The target is a peptidase inhibitor family I36 protein from Actinomadura.

Target sequence: MPSTLTRKTALLGSALALASAGALAPAGAAPASADAPAASAVRGKCGGNVPANPVRWSYGKGSCALLGRPGAWHGFRWTATDGYAALQIMTYNTRGQAYWVKCGSGGGVCQVPIGNHAFTPRFRGWDALRFAHIWISY

Starting antibody Fv, numbered sequentially along each chain: VH: QVQLVQSGAEVKKPGSSVKVSCKASGYTLADHFLHWVRQAPGQGLEWMGIILPKERFIYYNQRFKGRVTITADESTSTAYMELSSLRSEDTAVYYCARSYDGDSALAYWGQGTLVTVSS VL: DIVMTQTPLSLSVTPGQPASISCRSSQSLQDLDDPDLLHWYLQKPGQSPQLLIYKVSNRASGVPDRFSGSGSGTDFTLKISRVEAEDVGVYYCMQLSPDSLTFGQGTKLEIK

Modelled complex:
């Protein structure tokens, strides 16, 4: 049987191919992440969690504020109990407007452009098929 | 072999309540999402709510918030939907339905329960 | 809520001829990371709904291969290549997304 990678079983975002070597492969960065990945980050054990279900978005907040600078990015590591669990992270564009970054499904590292903003990250989760839990560290 | 068998038709007065049962067989009720959907005479399908008993997860369509209560009794493998403060527009066939494993599609449906609300 | 609009609302088909039913969502289902959560049901006269097609194009068990589904984004189509008398009933599309589980208003198929 050929191994079929779908968005629900992909350990990376929709634009990334998986490299497998028997280890868990974290989900990759958002599509179109040709931008500079370097990020100014607050060191420490920052985290958050959010449940996921097939009926509605669930929301959570991070435990730490992020301090950005022009062009800054921040990496969020996350895991989930289910490969269909999807995570989104709120950030802001250069005009100060909030939007949600799609982090894909099933866990991985989500690179989020935080730019010249200071904020406590907000998370939301959804799982198309079942009840799941998402844990984030940043 | 999954089967959902619902209670029989009911006639109710406005202002009263109705409790429709859905007995599940061929699977463990607590382990799967179960939905309630209604259909007024000659009209389309309207989603009412969902339960996942093992997670104590219940969510209602906001159109029914405050009037609908969905429960499950795992010892009898039976789910219930209770609708209170009945009005004539609540006259409908009420269905329970379960999804496929690993999918959101409603693959298994009960036979439906006609609830008639009239003076 | 995401509104699902079906066209036509009624369809009369000569036996053996094809039929096509459209379902359009008020916003793209692809924005939800799982654009495949669009399902089709048939409700035959006097019966409960039965699943025909799940996740856009997958036939449910026991569904004849004359039924097929396609589409993405906002536009989805159910096709019956050769309509038979047993296909009479009302067809519903359904979408599931965060904070919304909605059906189309239905398309009645009749034989003429």

All structures and effects on binding described here are computed predictions, not laboratory measurements.

The first design makes the heavy-chain change H:F33E and the light-chain change L:S97L; target residues carry no prefix. In the starting antibody, our initial reference, H:Phe33 rests against Pro54 and Arg130, while L:Ser97 grazes Pro54, Val55 and Trp126. The pair is predicted to be damaging and is dropped. No reliable pose emerges, so the cause is uncertain: either a charge in place of the ring or a bulkier light-chain loop could spoil the fit.

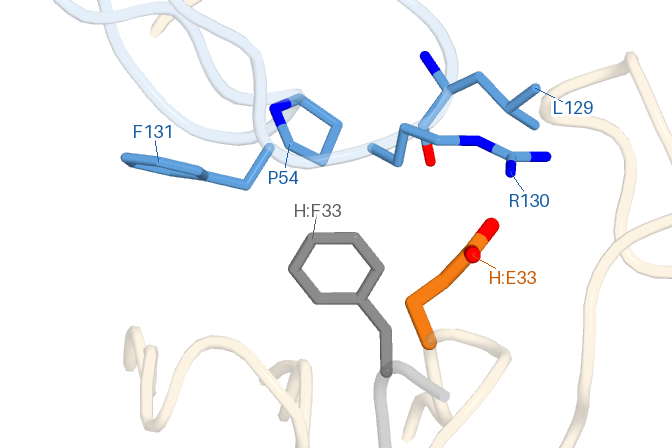
H:F33E near Pro54, Arg130 and Phe131, with the old side chain in gray, the new one in orange and target residues in blue. Throughout, dashed lines are the polar contacts of just the one model drawn; the text goes by what most predictions agree on, which may be fewer bonds.

Next come L:D31V and L:L96M. L:Asp31 only brushes Lys102, and L:Leu96 lies against Pro54 and Trp126. The changes are predicted to be tolerated, but without a gain the reference stays. L:Val31 now reaches Trp57 and Trp126, while L:Met96 keeps Pro54 and lets go of Trp126. Hydrophobic contact gained in one place may offset contact lost in another.

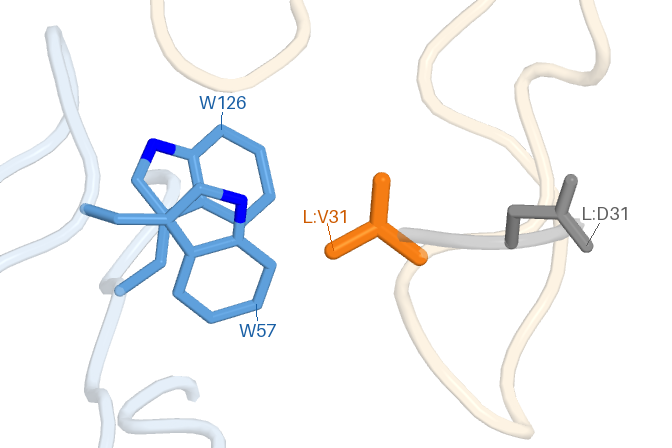
L:D31V beside Trp57 and Trp126, with the old binder overlaid on the new pose.

L:L101F puts a ring in CDR-L3, where the leucine has no lasting contact with the target. Predicted binding is about the same, and the change is not kept. The phenylalanine does reach Pro54 and Val55, but that extra contact seems to add little in this setting.

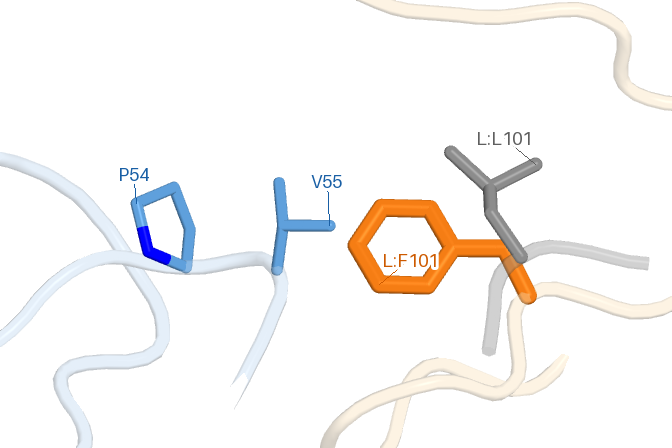
L:L101F beside Pro54 and Val55.

In the same loop, L:P98M replaces a proline that nestles against Arg56, Trp57 and Trp126. This design is a poorer predicted binder, so the proline stays. The variant cannot be placed on the target with confidence. Proline restricts the backbone and offers a compact nonpolar surface, and a long, flexible methionine probably reproduces neither property.

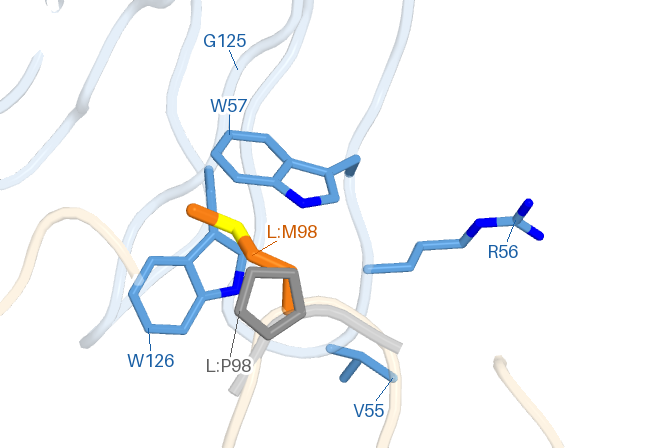
L:P98M near Arg56, Trp57 and Trp126, with the variant overlaid on the earlier pose.

Over in CDR-H2, H:P53L is paired with H:E55K. The proline makes no consistent target contact, and the glutamate leans on Phe131. The prediction is that the pair is tolerated, leaving the reference as it is. H:Leu53 remains out of contact and H:Lys55 still meets Phe131, though L:Pro98 loses touch with Arg56. Reversing the charge may matter little because either side chain can offer its methylene groups to an uncharged ring.

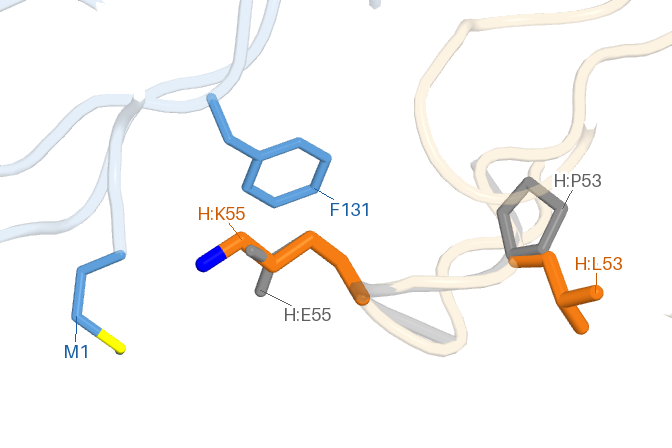
H:E55K and H:P53L with Met1 and Phe131, the old binder overlaid on the new pose.

Another design combines H:E55R with L:D34G, replacing that same glutamate at Phe131 and a CDR-L1 aspartate that lies against Trp126 and Ala128. It is a far better predicted binder and becomes the reference.

H:Arg55 keeps the Phe131 contact, while L:Gly34 has no firm contact of its own. The pose shifts, however: L:Leu32 settles against Trp57 and Trp126, and H:Phe33 trades Arg130 for Val55. Glycine plausibly removes a charge from a nonpolar patch and lets the loop bring its leucine to the tryptophans, although the arginine's share cannot be separated out.

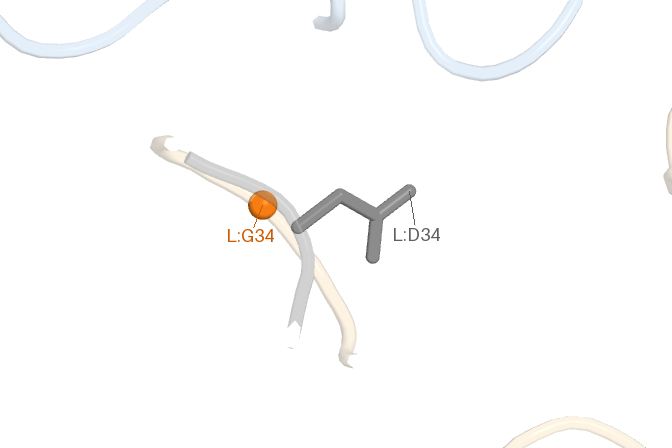
L:D34G, with the old binder overlaid on the new pose.

H:G102Y and H:D103N alter neighboring CDR-H3 residues, both of which just skim Leu129. Together they are predicted to be advantageous, and both are carried forward. The new residues still only skim Leu129, but L:Leu32 gains a backbone hydrogen bond to Trp126. The local contacts do not explain the gain, which may be indirect and could come from either change.

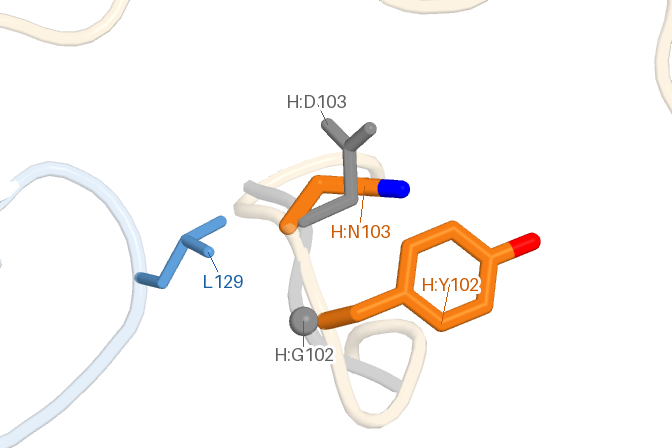
H:G102Y and H:D103N beside Leu129.

The next pair is H:Y59D and L:G34V. The tyrosine lies across Val55 and Arg56, and the glycine makes only glancing contact with Trp126. The result is a far poorer predicted binder, which is set aside.

H:Asp59 keeps both neighbors and adds a salt bridge to Arg56, while L:Val34 grazes Tyr84. The pose moves, and despite some new contacts elsewhere, H:Phe33 loses Val55, L:Leu32 loses Trp57, and a backbone hydrogen bond of L:Asp31 switches from Gln88 to Lys102. A salt bridge apparently cannot make up for removing the ring, putting a branched residue in place of glycine, or both.

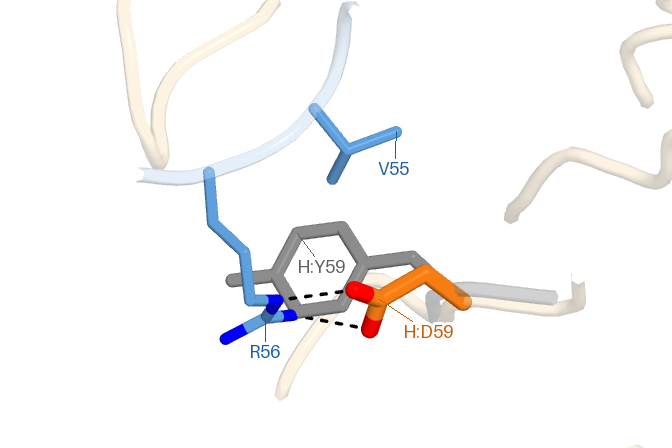
H:Y59D beside Val55 and Arg56, with the old binder overlaid on the new pose.

L:L101F is now tried on the current reference, where the leucine still lacks a stable target contact. The change is predicted to be advantageous and joins the reference. The ring rests on Val55, adding to the nonpolar side chains around that residue. Since the same change made no real difference earlier, its value probably depends on the intervening changes and the pose they produced.

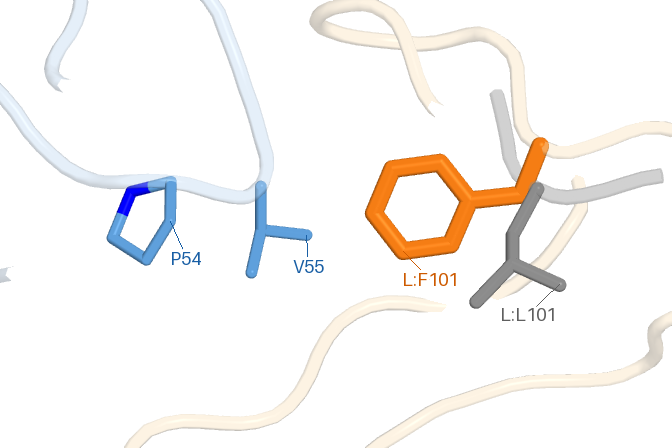
L:L101F with Pro54 and Val55.

H:F33L and L:D33W follow. The heavy-chain phenylalanine now touches Pro54, Val55 and Phe131, while the light-chain aspartate sits against Lys102 and Gly104 and hydrogen bonds to the Gly104 backbone. This combination is predicted to be severely damaging and is discarded.

In a shifted pose, H:Leu33 retains only Pro54 and L:Trp33 meets Ser105 instead of its former partners. Nearby CDR-L1 residues lose packing against Trp126 and Ala128 and the hydrogen bond to Gln88. Leucine may be too small to replace the ring, and tryptophan cannot accept a hydrogen bond as aspartate does, so either could be responsible.

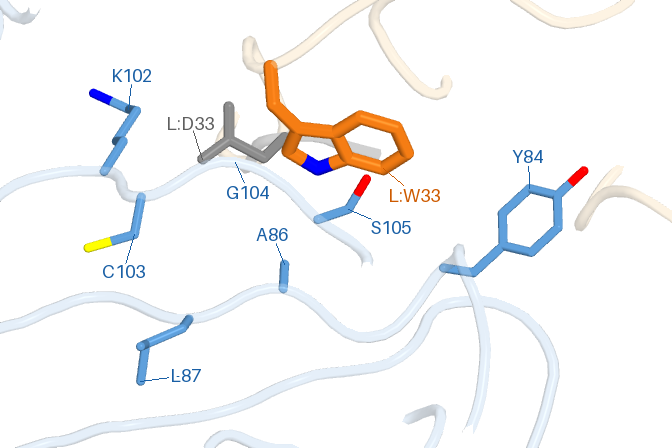
L:D33W among target residues including Tyr84, Lys102, Gly104 and Ser105.

H:I50M exchanges an isoleucine that presses against Val55 for another hydrophobic residue. The variant is a poorer predicted binder, and isoleucine is retained. Methionine still touches Val55, and L:Asp99 even gains a hydrogen bond to the Trp57 backbone, so the contacts offer no clear explanation. Perhaps the stiffer, branched side chain fits more snugly.

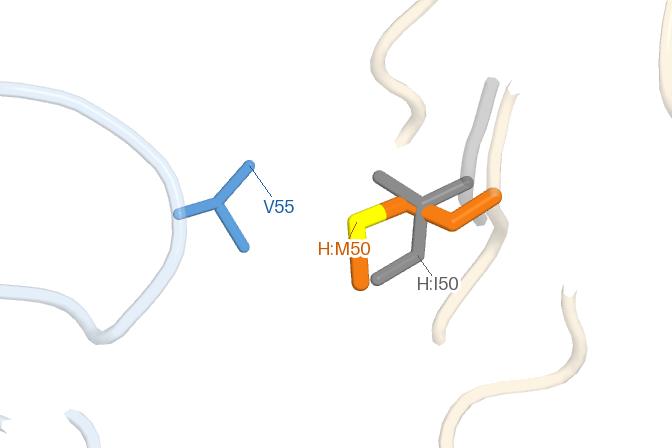
H:I50M beside Val55.

H:F57Y and L:G34A add a hydroxyl and a methyl group, respectively. H:Phe57 spans Asn53, Val55, Arg56 and Phe131, whereas L:Gly34 hardly reaches Trp126. The additions are predicted to be damaging together, and neither is kept. H:Tyr57 holds only Val55 and Phe131; L:Ala34 gains contact with Trp126, but L:Pro35 loses Ala128. One or both sites may have little room for extra atoms.

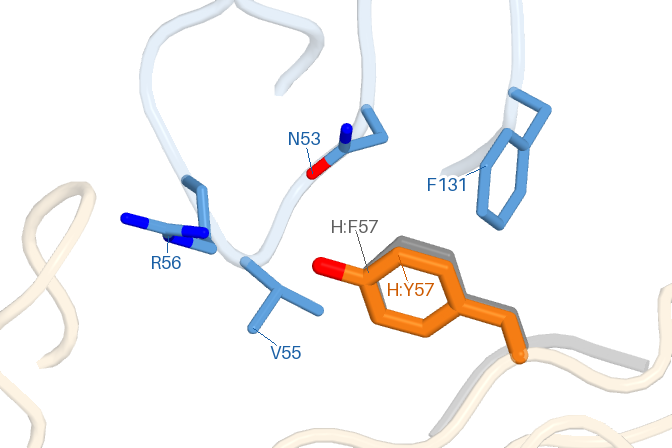
H:F57Y with Asn53, Val55, Arg56 and Phe131, the old binder overlaid on the new pose.

H:Y102H comes with L:D31E. The tyrosine lightly touches Leu129, and the aspartate makes a backbone hydrogen bond to Gln88. The pair is predicted to be tolerated, with no gain to displace the reference. Although the pose shifts, histidine still brushes Leu129 and glutamate keeps the hydrogen bond, suggesting that neither contact needs that exact side chain.

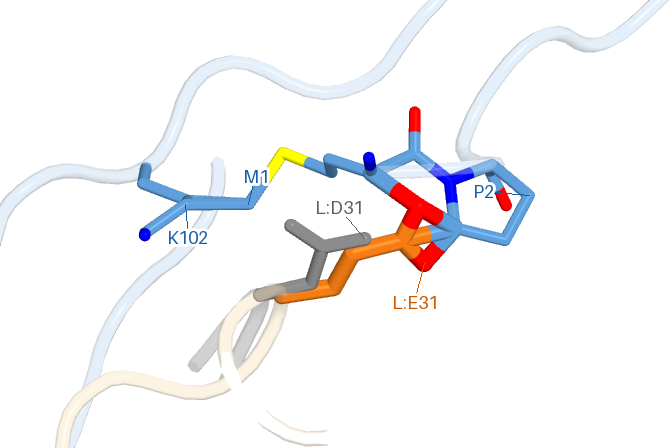
L:D31E with Met1, Pro2 and Lys102.

H:F57L removes the aromatic ring that contacts Asn53, Val55, Arg56 and Phe131. This gives a poorer predicted binder, and the reference stands. Like tyrosine, leucine keeps Val55 and Phe131 but loses Asn53 and Arg56. Phenylalanine's particular size and shape seem to matter, beyond being hydrophobic or aromatic.

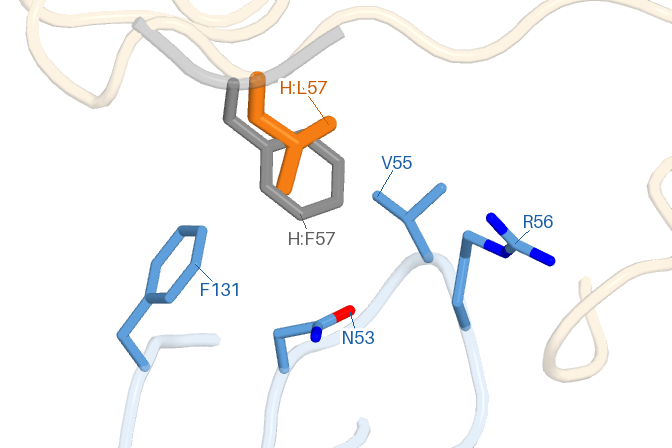
H:F57L with Asn53, Val55, Arg56 and Phe131.

On its own, L:D31E lengthens the acidic residue that forms the backbone hydrogen bond to Gln88. Predicted binding is essentially unchanged, so aspartate remains. The bond persists, probably because an extra methylene in the side chain does little to disturb a backbone interaction.

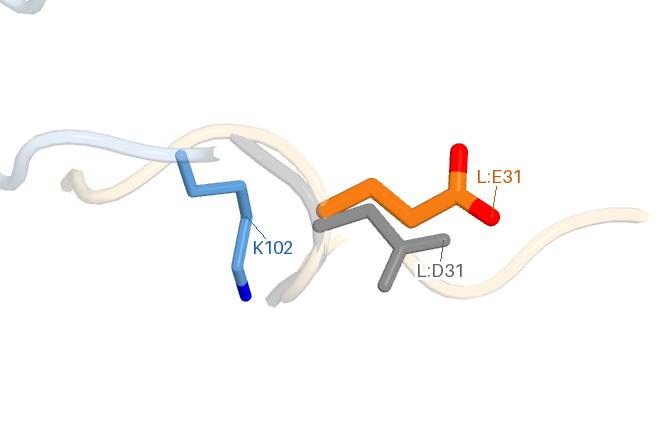
L:D31E beside Lys102.

The best design overall carries H:E55R, H:G102Y, H:D103N, L:D34G and L:L101F. It is a far better predicted binder than the start, with a confidently modelled interface.

Its sequence: VH: QVQLVQSGAEVKKPGSSVKVSCKASGYTLADHFLHWVRQAPGQGLEWMGIILPKRRFIYYNQRFKGRVTITADESTSTAYMELSSLRSEDTAVYYCARSYDYNSALAYWGQGTLVTVSS VL: DIVMTQTPLSLSVTPGQPASISCRSSQSLQDLDGPDLLHWYLQKPGQSPQLLIYKVSNRASGVPDRFSGSGSGTDFTLKISRVEAEDVGVYYCMQLSPDSFTFGQGTKLEIK

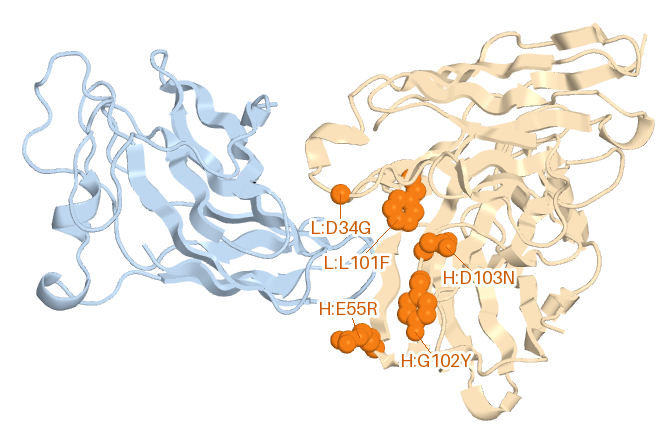
The final complex, with the target in pale blue, the binder in pale orange and side chains that differ from the start as orange spheres.

Against this target, the predictions favor a close-fitting nonpolar cluster around Val55, extending to Pro54 and Phe131. That means rings at H:Phe33, H:Phe57, H:Tyr59 and L:Phe101, with a branched side chain at H:Ile50. Single changes support H:Phe57, H:Ile50 and, in a suitable background, L:Phe101; the case for the other two rests on paired changes.

At Trp57 and Trp126, they favor compact L:Pro98 and hydrophobic L:Leu32. The best predicted binders also have L:Gly34, although that position is never varied alone. Hydrogen bonds involving backbone atoms complete the interface, linking L:Gln30 to Lys102, L:Asp31 to Gln88, L:Leu32 to Trp126, L:Asp33 to Gly104 and L:Asp99 to Val55.

There is some latitude at H:55, H:102 and L:31. The predictions argue against putting acids or smaller side chains in place of the central rings, substituting flexible methionine for H:Ile50 or L:Pro98, and, more tentatively, adding bulk at L:33 or L:34.